The target is a glutaredoxin family protein from Cystobacterineae: MKVDIYSKPSCSLCDEAIDVVERVRARIPFELRIISILEDPAAMMAWRYDIPVVVMDGEPAFKHRVDEAAFEARLRRG

The starting binder is a nanobody: EVQLVESGGGVVQPGGSLRLSCAASGFTFNIGGMYWYRQAAGIERELIAYISRTGSTYYVDSVKGRFTISRDNSENTMYLQMNSLRAEDTGLYYCARATTTIIGGIITYDPYLHWGQGTLVTVSS

The predicted pose of the binder on its target:
């Protein structure tokens, strides 16, 4: 499973989402990247009002907030 | 290379307290989360506590309310305060750390943890 979190600096919702994802990663291994939309013009155009965006195996799965139980359930479905 | 050294283990009576320390060296201490695991004889290591880069914490149910994890980034050290210890808390306690590589606005997490050597905690009546 590959998980990408699109974020930016000084984003409290992004910090909250990253904390949820990291807490789950402590128990369930997966590949994780945190990507700044400031460095990605396509992501800026697509998601600047939606961040944080959690993309799981290339599919956008969560926007704004991440429910820990839902995220974990999505990981276990593979 | 990240190196982790645990200390503070010992023998205590039930109901007692211990404070474990994990001294970390390496460039990336402040980037990722840090973990405490324990391993009782004949059992796989289990995660017991986690602290994020920003200080958010997680505990397994068996230690909630009794253990407190904290970190001091200026000293590159993580702590586990263990209160109200029980015989079932006996085991080898490991600290561990996720590390990252940062390239061009992308933070990539290392696929495996870096582990310390462990410190023994014995709770006996």
């Amino acid at each position: 499973m590959k998980v990408d979190i699109y974020s930016k600096p000084s984003c409290s919702l992004c910090d909250e989402a990253i904390d949820v994802v990291e807490r789950v990663r402590a128990r369930i291994p997966f590949e994780l990247r945190i990507i700044s939309i400031l460095e990605d013009p396509a992501a800026m155009m697509a998601w600047r009002y939606d961040i944080p965006v959690v993309v799981m195996d290339g599919e956008p799965a969560f926007k704004h907030r991440v429910d820990e139980a839902a995220f974990e359930a999505r990981l276990r479905r593979g | 290379e990240v190196q982790l050294v645990e200390s503070g283990g010992g023998v205590v009576q039930p109901g007692g307290s211990l404070r474990l320390s994990c001294a970390a060296s390496g460039f990336t201490f402040n980037i990722g989360g840090m973990y405490w695991y324990r391993q009782a004889a004949g059992i796989e290591r289990e995660l017991i506590a986690y602290i994020s880069r920003t200080g958010s914490t997680y505990y397994v149910d068996s230690v909630k309310g009794r253990f407190t994890i904290s970190r001091d980034n200026s000293e590159n050290t993580m702590y586990l305060q263990m209160n109200s210890l029980r015989a079932e808390d006996t085991g080898l306690y490991y600290c561990a750390r996720a590390t990252t590589t940062i390239i061009g606005g992308i933070i990539t997490y290392d696929p495996y943890l870096h582990w310390g050597q462990g410190t023994l905690v014995t709770v006996s009546s």

The site pairs a target helix, running from D15 to A26, with a strand running from E31 to I35. The binder's CDR2 loop meets the helix's acidic residues, while its CDR3 loop lies along the strand, backbone to backbone.

Every structure and every effect on binding here is a computational prediction, not a measurement. Numbering is sequential along each chain, without an antibody scheme. Changes are always to the binder, and each variant is built on the best design so far, the baseline.

## Variant 1

Problem: Does the G33->Y, Y109->N variant lose affinity for the target?

Solution: Yes, predicted affinity falls sharply, and no reliable pose emerges. Binder Y109 originally hydrogen-bonds to target E22 and rests against R25, L32 and I34. Asparagine probably cannot cover that surface, and tyrosine at 33 may crowd target E22.

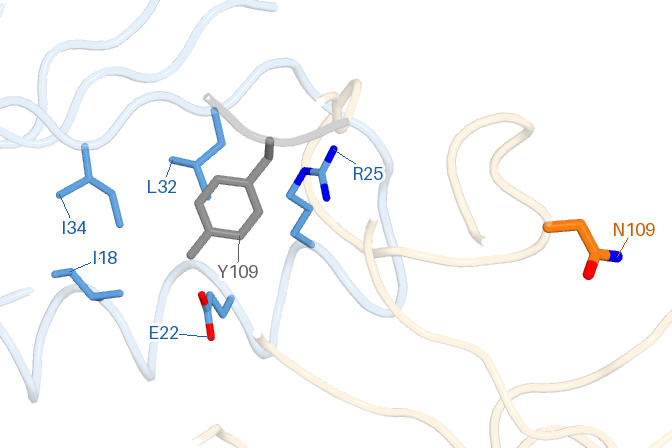
Y109->N laid onto the earlier pose near target E22, R25, L32 and I34, with the old side chain gray, the new orange and the target blue. Here and below, any dashes link polar atoms that lie close in one sampled model; the text goes by what most predictions agree on, which may be fewer bonds.

## Variant 2

Problem: Is the S56->M, I107->L variant a stronger binder than the baseline, or a weaker one?

Solution: A weaker one, as modelled. Binder L107 keeps the backbone bond to target I34 and adds packing there. Binder M56 leans on target D19 where serine offers a hydrogen bond, perhaps a poor trade beside a carboxylate.

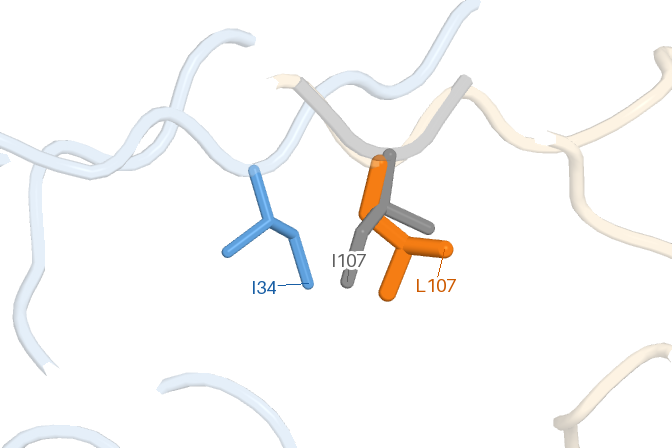
I107->L beside target I34.

## Variant 3

Problem: Can you help me understand how Y35->H, S56->G and A98->L affect recognition of the target?

Solution: Predicted recognition suffers badly, with no dependable placement of the binder. In the baseline, Y35 covers target A26, S56 bonds to target D19, and A98 grazes target R25. Lost contacts or crowding by leucine could be responsible.

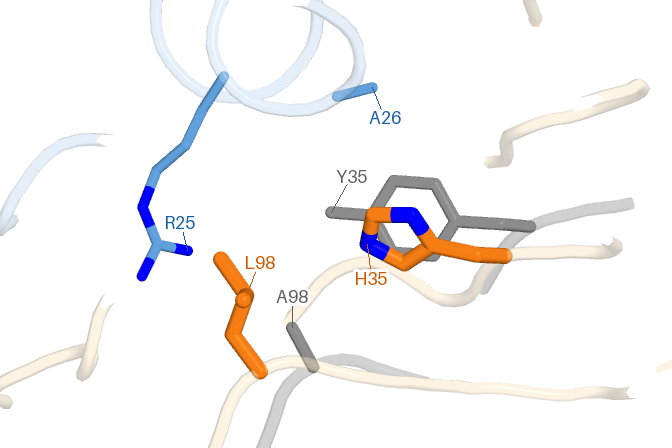
Y35->H and A98->L near target R25 and A26.

## Variant 4

Problem: What consequence do N30->S, T99->G and D110->G have for binding?

Solution: Predicted binding becomes stronger, and all three changes carry forward. Positions 30 and 99 make no lasting contact, while 110 gives up a backbone hydrogen bond to target R25 and only brushes R25 and F30. The pose shifts, and binder Y35 replaces Y50 as a hydrogen-bond partner of target E22. The flexible glycines may let CDR3 settle differently.

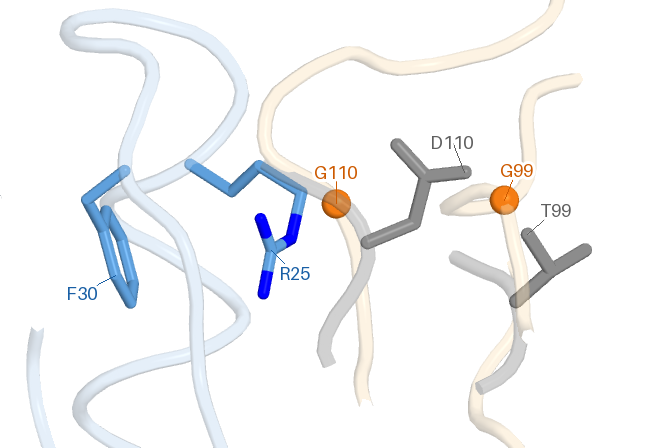
D110->G and T99->G with target R25 and F30, the old binder laid onto the new pose.

## Variant 5

Problem: Does the Y50->F, Y109->F variant lose affinity?

Solution: No, it gains predicted affinity and becomes the baseline. Each change removes a hydroxyl and keeps the ring. Binder F50 stays against target E22 and R23, trading D19 for A26, while binder F109 retains its contacts. The backbone of binder G33 now bonds to target E22. Plain rings may better suit the nonpolar parts of this surface.

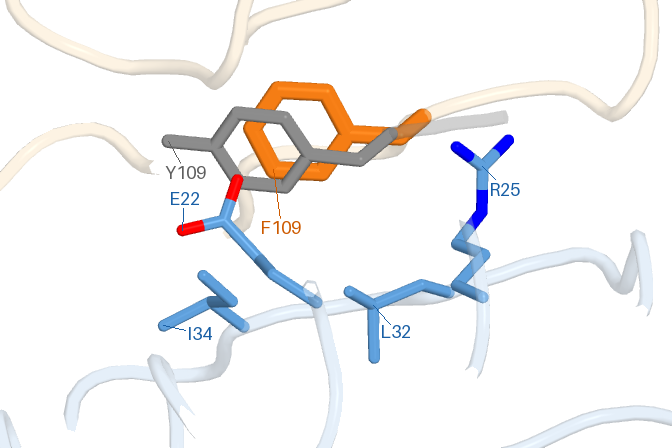
Y109->F among target E22, R25, L32 and I34.

## Variant 6

Problem: Which better describes the T28->I, T57->A, L113->F variant: stronger than the baseline, or weaker?

Solution: Weaker, by prediction. Positions 28 and 113 have no persistent target contact, and 57 skims target R23 either way. Binder S56 stops packing against target D19, but the contacts offer little explanation.

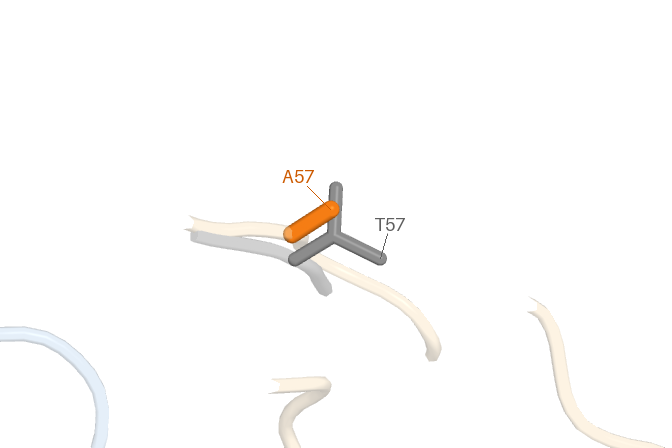
T57->A, with no target residue close enough to draw.

## Variant 7

Problem: How do F50->Y, T57->A, G105->L and L113->F affect recognition?

Solution: Modelled recognition suffers greatly. Binder L105 touches target E39 but loses glycine's backbone bond to target S36, which may loosen the strand pairing. Position 50 loses target A26 and 57 leaves target R23, while 113 gains packing against target R25.

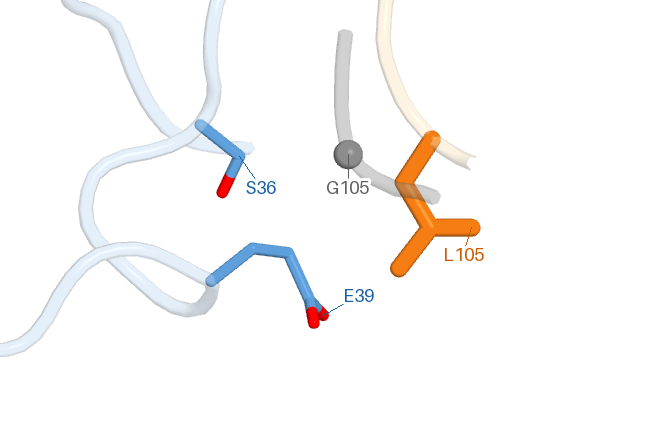
G105->L near target S36 and E39.

## Variant 8

Problem: What do T28->I and L113->F do to binding?

Solution: Computed binding becomes weaker. Binder I28 makes no lasting contact and F113 only grazes target R25. Hydrogen bonds rearrange, with binder Y35 losing its bond to target R25 and binder S56 switching from target R23 to D19, but no clear cause stands out.

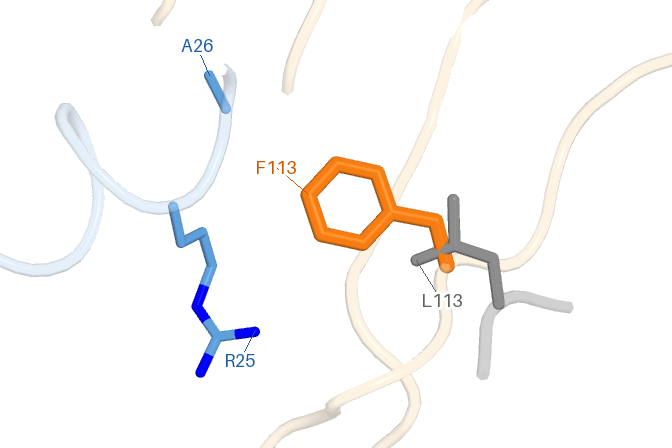
L113->F near target R25 and A26.

## Variant 9

Problem: Does the F50->Y, F109->L, G110->K variant lose affinity?

Solution: Yes, predicted affinity drops, despite a new salt bridge from binder K110 to target E31. Binder L109 keeps the backbone bond to target L32 but no longer reaches I34. Target E22 gains a bond from binder Y50 and loses one from G33. The new polar contacts may not repay those losses.

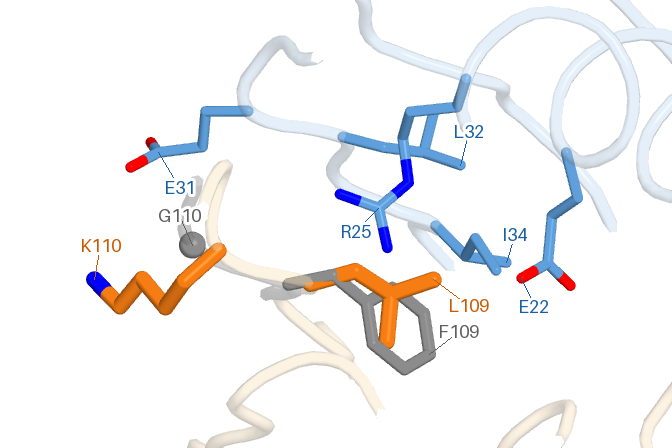
F109->L and G110->K with target E22, R25, E31, L32 and I34.

## Variant 10

Problem: Is the T28->I, I31->V, T100->G, L113->F variant stronger or weaker than the baseline?

Solution: It is predicted to be stronger, and all four changes are kept. Binder F113 now lies against target R25 and A26, while binder Y35 and Y37 bond to the helix backbone. The other changed residues make no lasting contact. Since T28->I with L113->F loses in variant 8, the difference lies with I31->V, T100->G or both, perhaps through a loop adjustment that seats the ring.

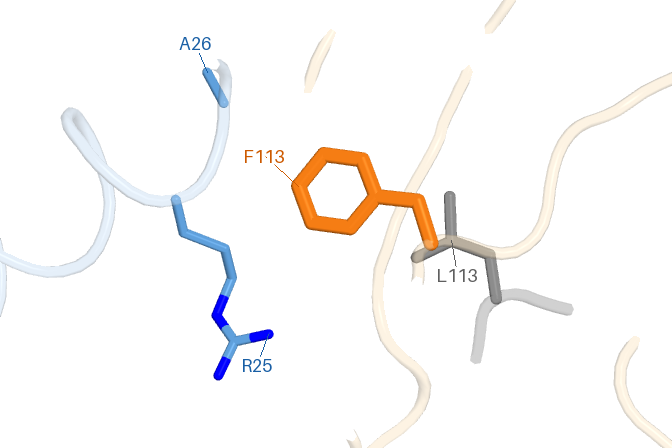
L113->F beside target R25 and A26.

## Variant 11

Problem: Can you explain the effect of R53->Y and G100->P on recognition?

Solution: Predicted recognition suffers severely. Binder Y53 still touches target I18, but a neutral hydrogen bond replaces the salt bridge to target D15. Proline makes no contact itself yet may distort CDR3, which loses contacts with target R25, P29 and I34.

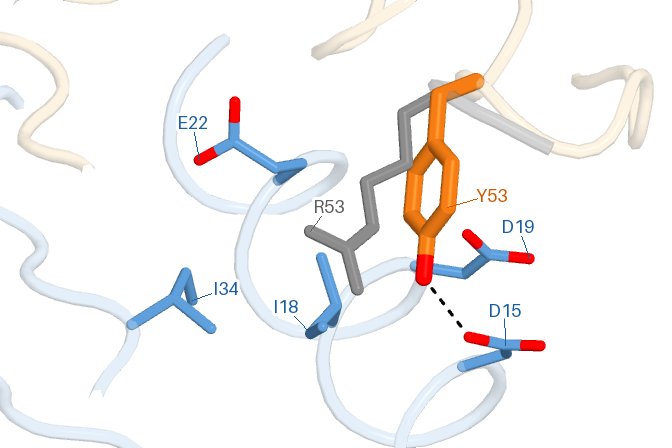
R53->Y near target D15, I18 and D19.

## Variant 12

Problem: What consequence do F50->Y and F109->Y have for binding?

Solution: Modelled binding becomes much weaker. Both rings keep their contacts, and binder Y50 adds a hydrogen bond to target E22. However, binder S52, T54 and I107 lose their respective bond to target D19 and packing against D15 and I34. This echoes variant 5: at least one hydroxyl seems to disturb the wider fit.

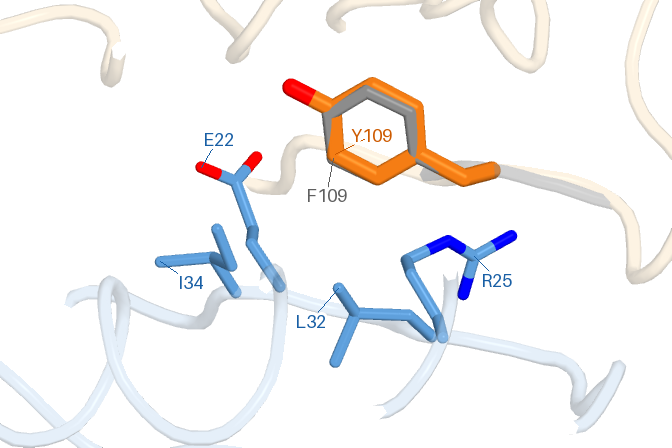
F109->Y among target E22, R25, L32 and I34.

## Variant 13

Problem: Does the F50->Y, T101->R, G105->L, G110->S variant lose affinity?

Solution: Yes, a large loss is predicted. Binder R101 finds no stable partner, L105 meets target E39, and S110 keeps the backbone bond to target R25. Binder Y50 again bonds to target E22 as CDR2 loses contacts with target D15, I18 and D19, suggesting that this bond comes at its neighbours' expense.

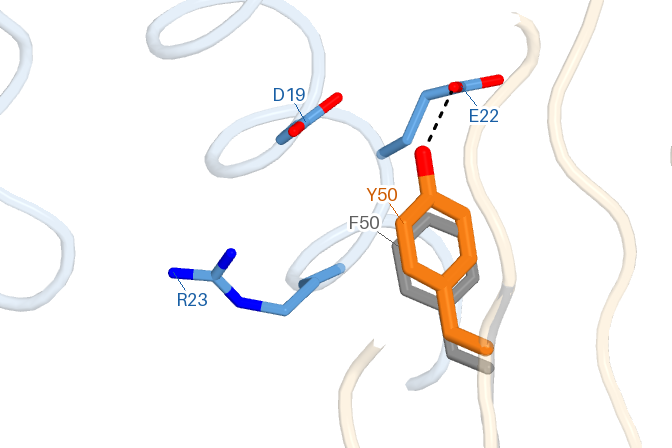
F50->Y near target D19, E22 and R23.

## Variant 14

Problem: Do G33->K, F50->H and P111->F make a stronger binder or a weaker one?

Solution: A far weaker one is predicted, with its position uncertain. In the baseline, G33 and F50 sit against target E22, and P111 nestles against target P29, F30 and E31. Larger residues at 33 and 111 may not fit, and histidine makes position 50 more polar.

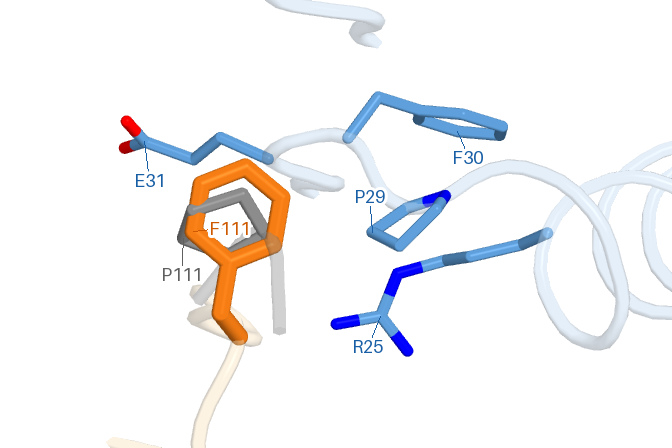
P111->F with target R25, P29, F30 and E31.

## Variant 15

Problem: What happens to recognition with F50->Y, G99->D, G100->P and G105->L?

Solution: Computed recognition deteriorates sharply. Binder L105 gains a backbone bond to target S36, and binder Y50 bonds to target E22, but contacts with target D15, D19 and I34 are lost. Positions 99 and 100 stay off the target, so any effect there probably comes through loop shape.

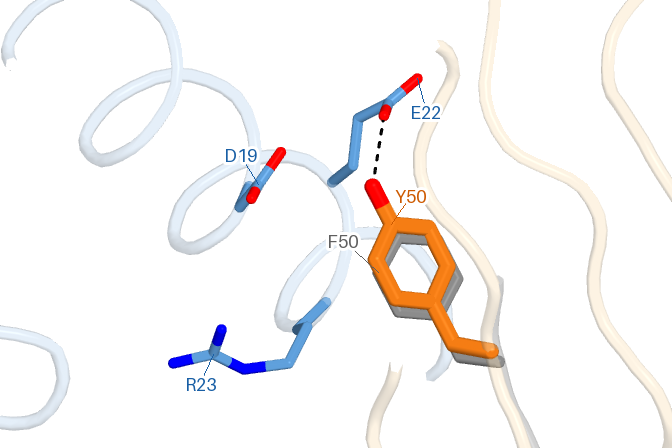
F50->Y beside target D19, E22 and R23.

## Variant 16

Problem: What do R53->I, Y58->D, G105->E and P111->N mean for binding?

Solution: Predicted binding becomes far weaker, leaving no trustworthy pose. The changes remove the side chains that pair with target D15, bond to R23 and cover P29 through E31. Glutamate at 105 might also repel target E39, though these effects cannot be separated.

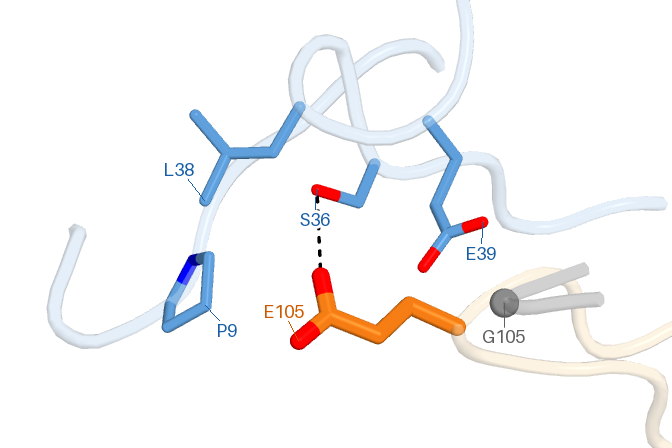
G105->E near target P9, S36, L38 and E39.

## Variant 17

Problem: Does the Y35->R, I107->N, F109->M, G110->W variant lose affinity?

Solution: Yes, expected affinity plunges, and no convincing complex forms. In the baseline, Y35 holds target E22 and A26, while I107 and F109 cover target I34 and L32. Disturbing both helix and strand contacts, while adding tryptophan's bulk near target R25, is probably too much.

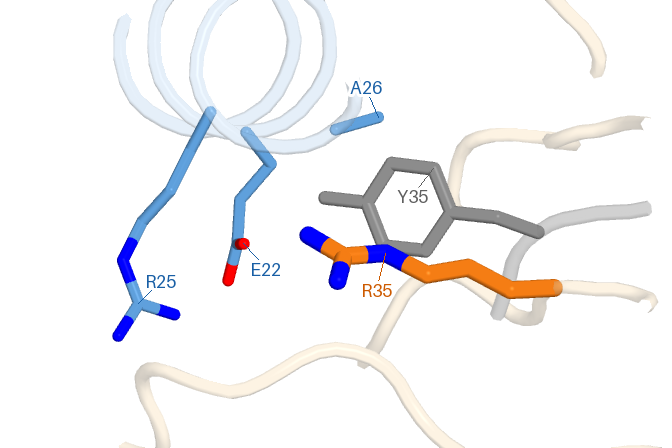
Y35->R with target E22, R25 and A26.

## Variant 18

Problem: Which better describes the F50->Y, F113->L variant: stronger than the baseline, or weaker?

Solution: Weaker, as predicted. Binder L113 only brushes target R25, where phenylalanine covers both R25 and A26. Binder Y50 bonds to target E22, while CDR2 again loses contacts with target I18 and D19. Either change could contribute.

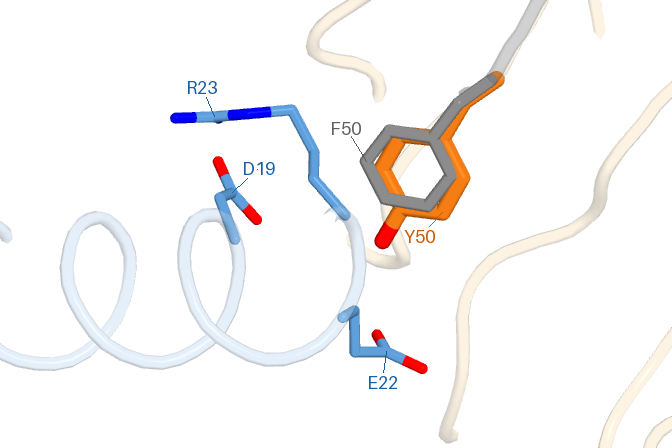
F50->Y alongside target D19, E22 and R23.

## What this target wants

The best design overall is variant 10: EVQLVESGGGVVQPGGSLRLSCAASGFIFSVGGMYWYRQAAGIERELIAFISRTGSTYYVDSVKGRFTISRDNSENTMYLQMNSLRAEDTGLYYCARAGGTIIGGIITFGPYFHWGQGTLVTVSS

It carries T28->I, N30->S, I31->V, Y50->F, T99->G, T100->G, Y109->F, D110->G and L113->F. It is predicted to bind far better than the start, with a confidently modelled interface.

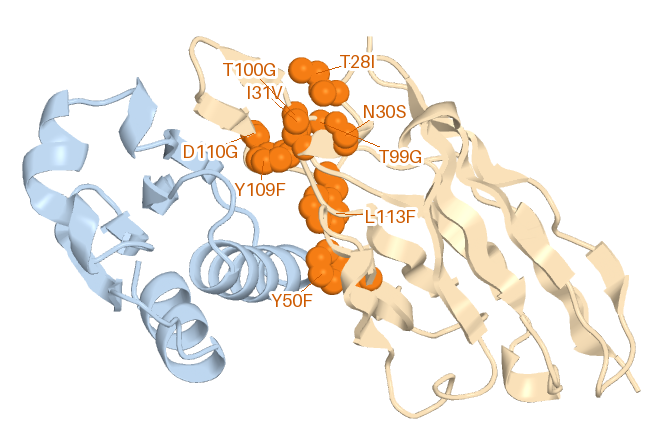
The final complex, with the target pale blue, the binder pale orange and side chains that differ from the start as orange spheres.

Along the helix, the predictions favor a positive charge at binder position 53 for target D15, and small hydrogen-bond donors at 52 and 56 for target D19. Aromatic binder residues Y35, F50, Y58 and F113 cover target E22 through A26, although F113 appears to depend on the surrounding loops. Glycine at 33 lets the binder's backbone reach target E22.

Along the strand, they favor backbone pairing supported by hydrophobic side chains: binder I106, I107 and F109 against target L32 through I35, with binder P111 against target P29 through E31. Glycines at 99, 100 and 110 accompany the gains, possibly by letting CDR3 settle.

The predictions argue against tyrosine at 50, proline at 100, larger residues at 33 or 105, and replacing binder Y35, R53 or P111, though each is tested only alongside other changes. They favor keeping helix and strand engaged together over adding a single hydrogen bond or salt bridge that costs contacts elsewhere.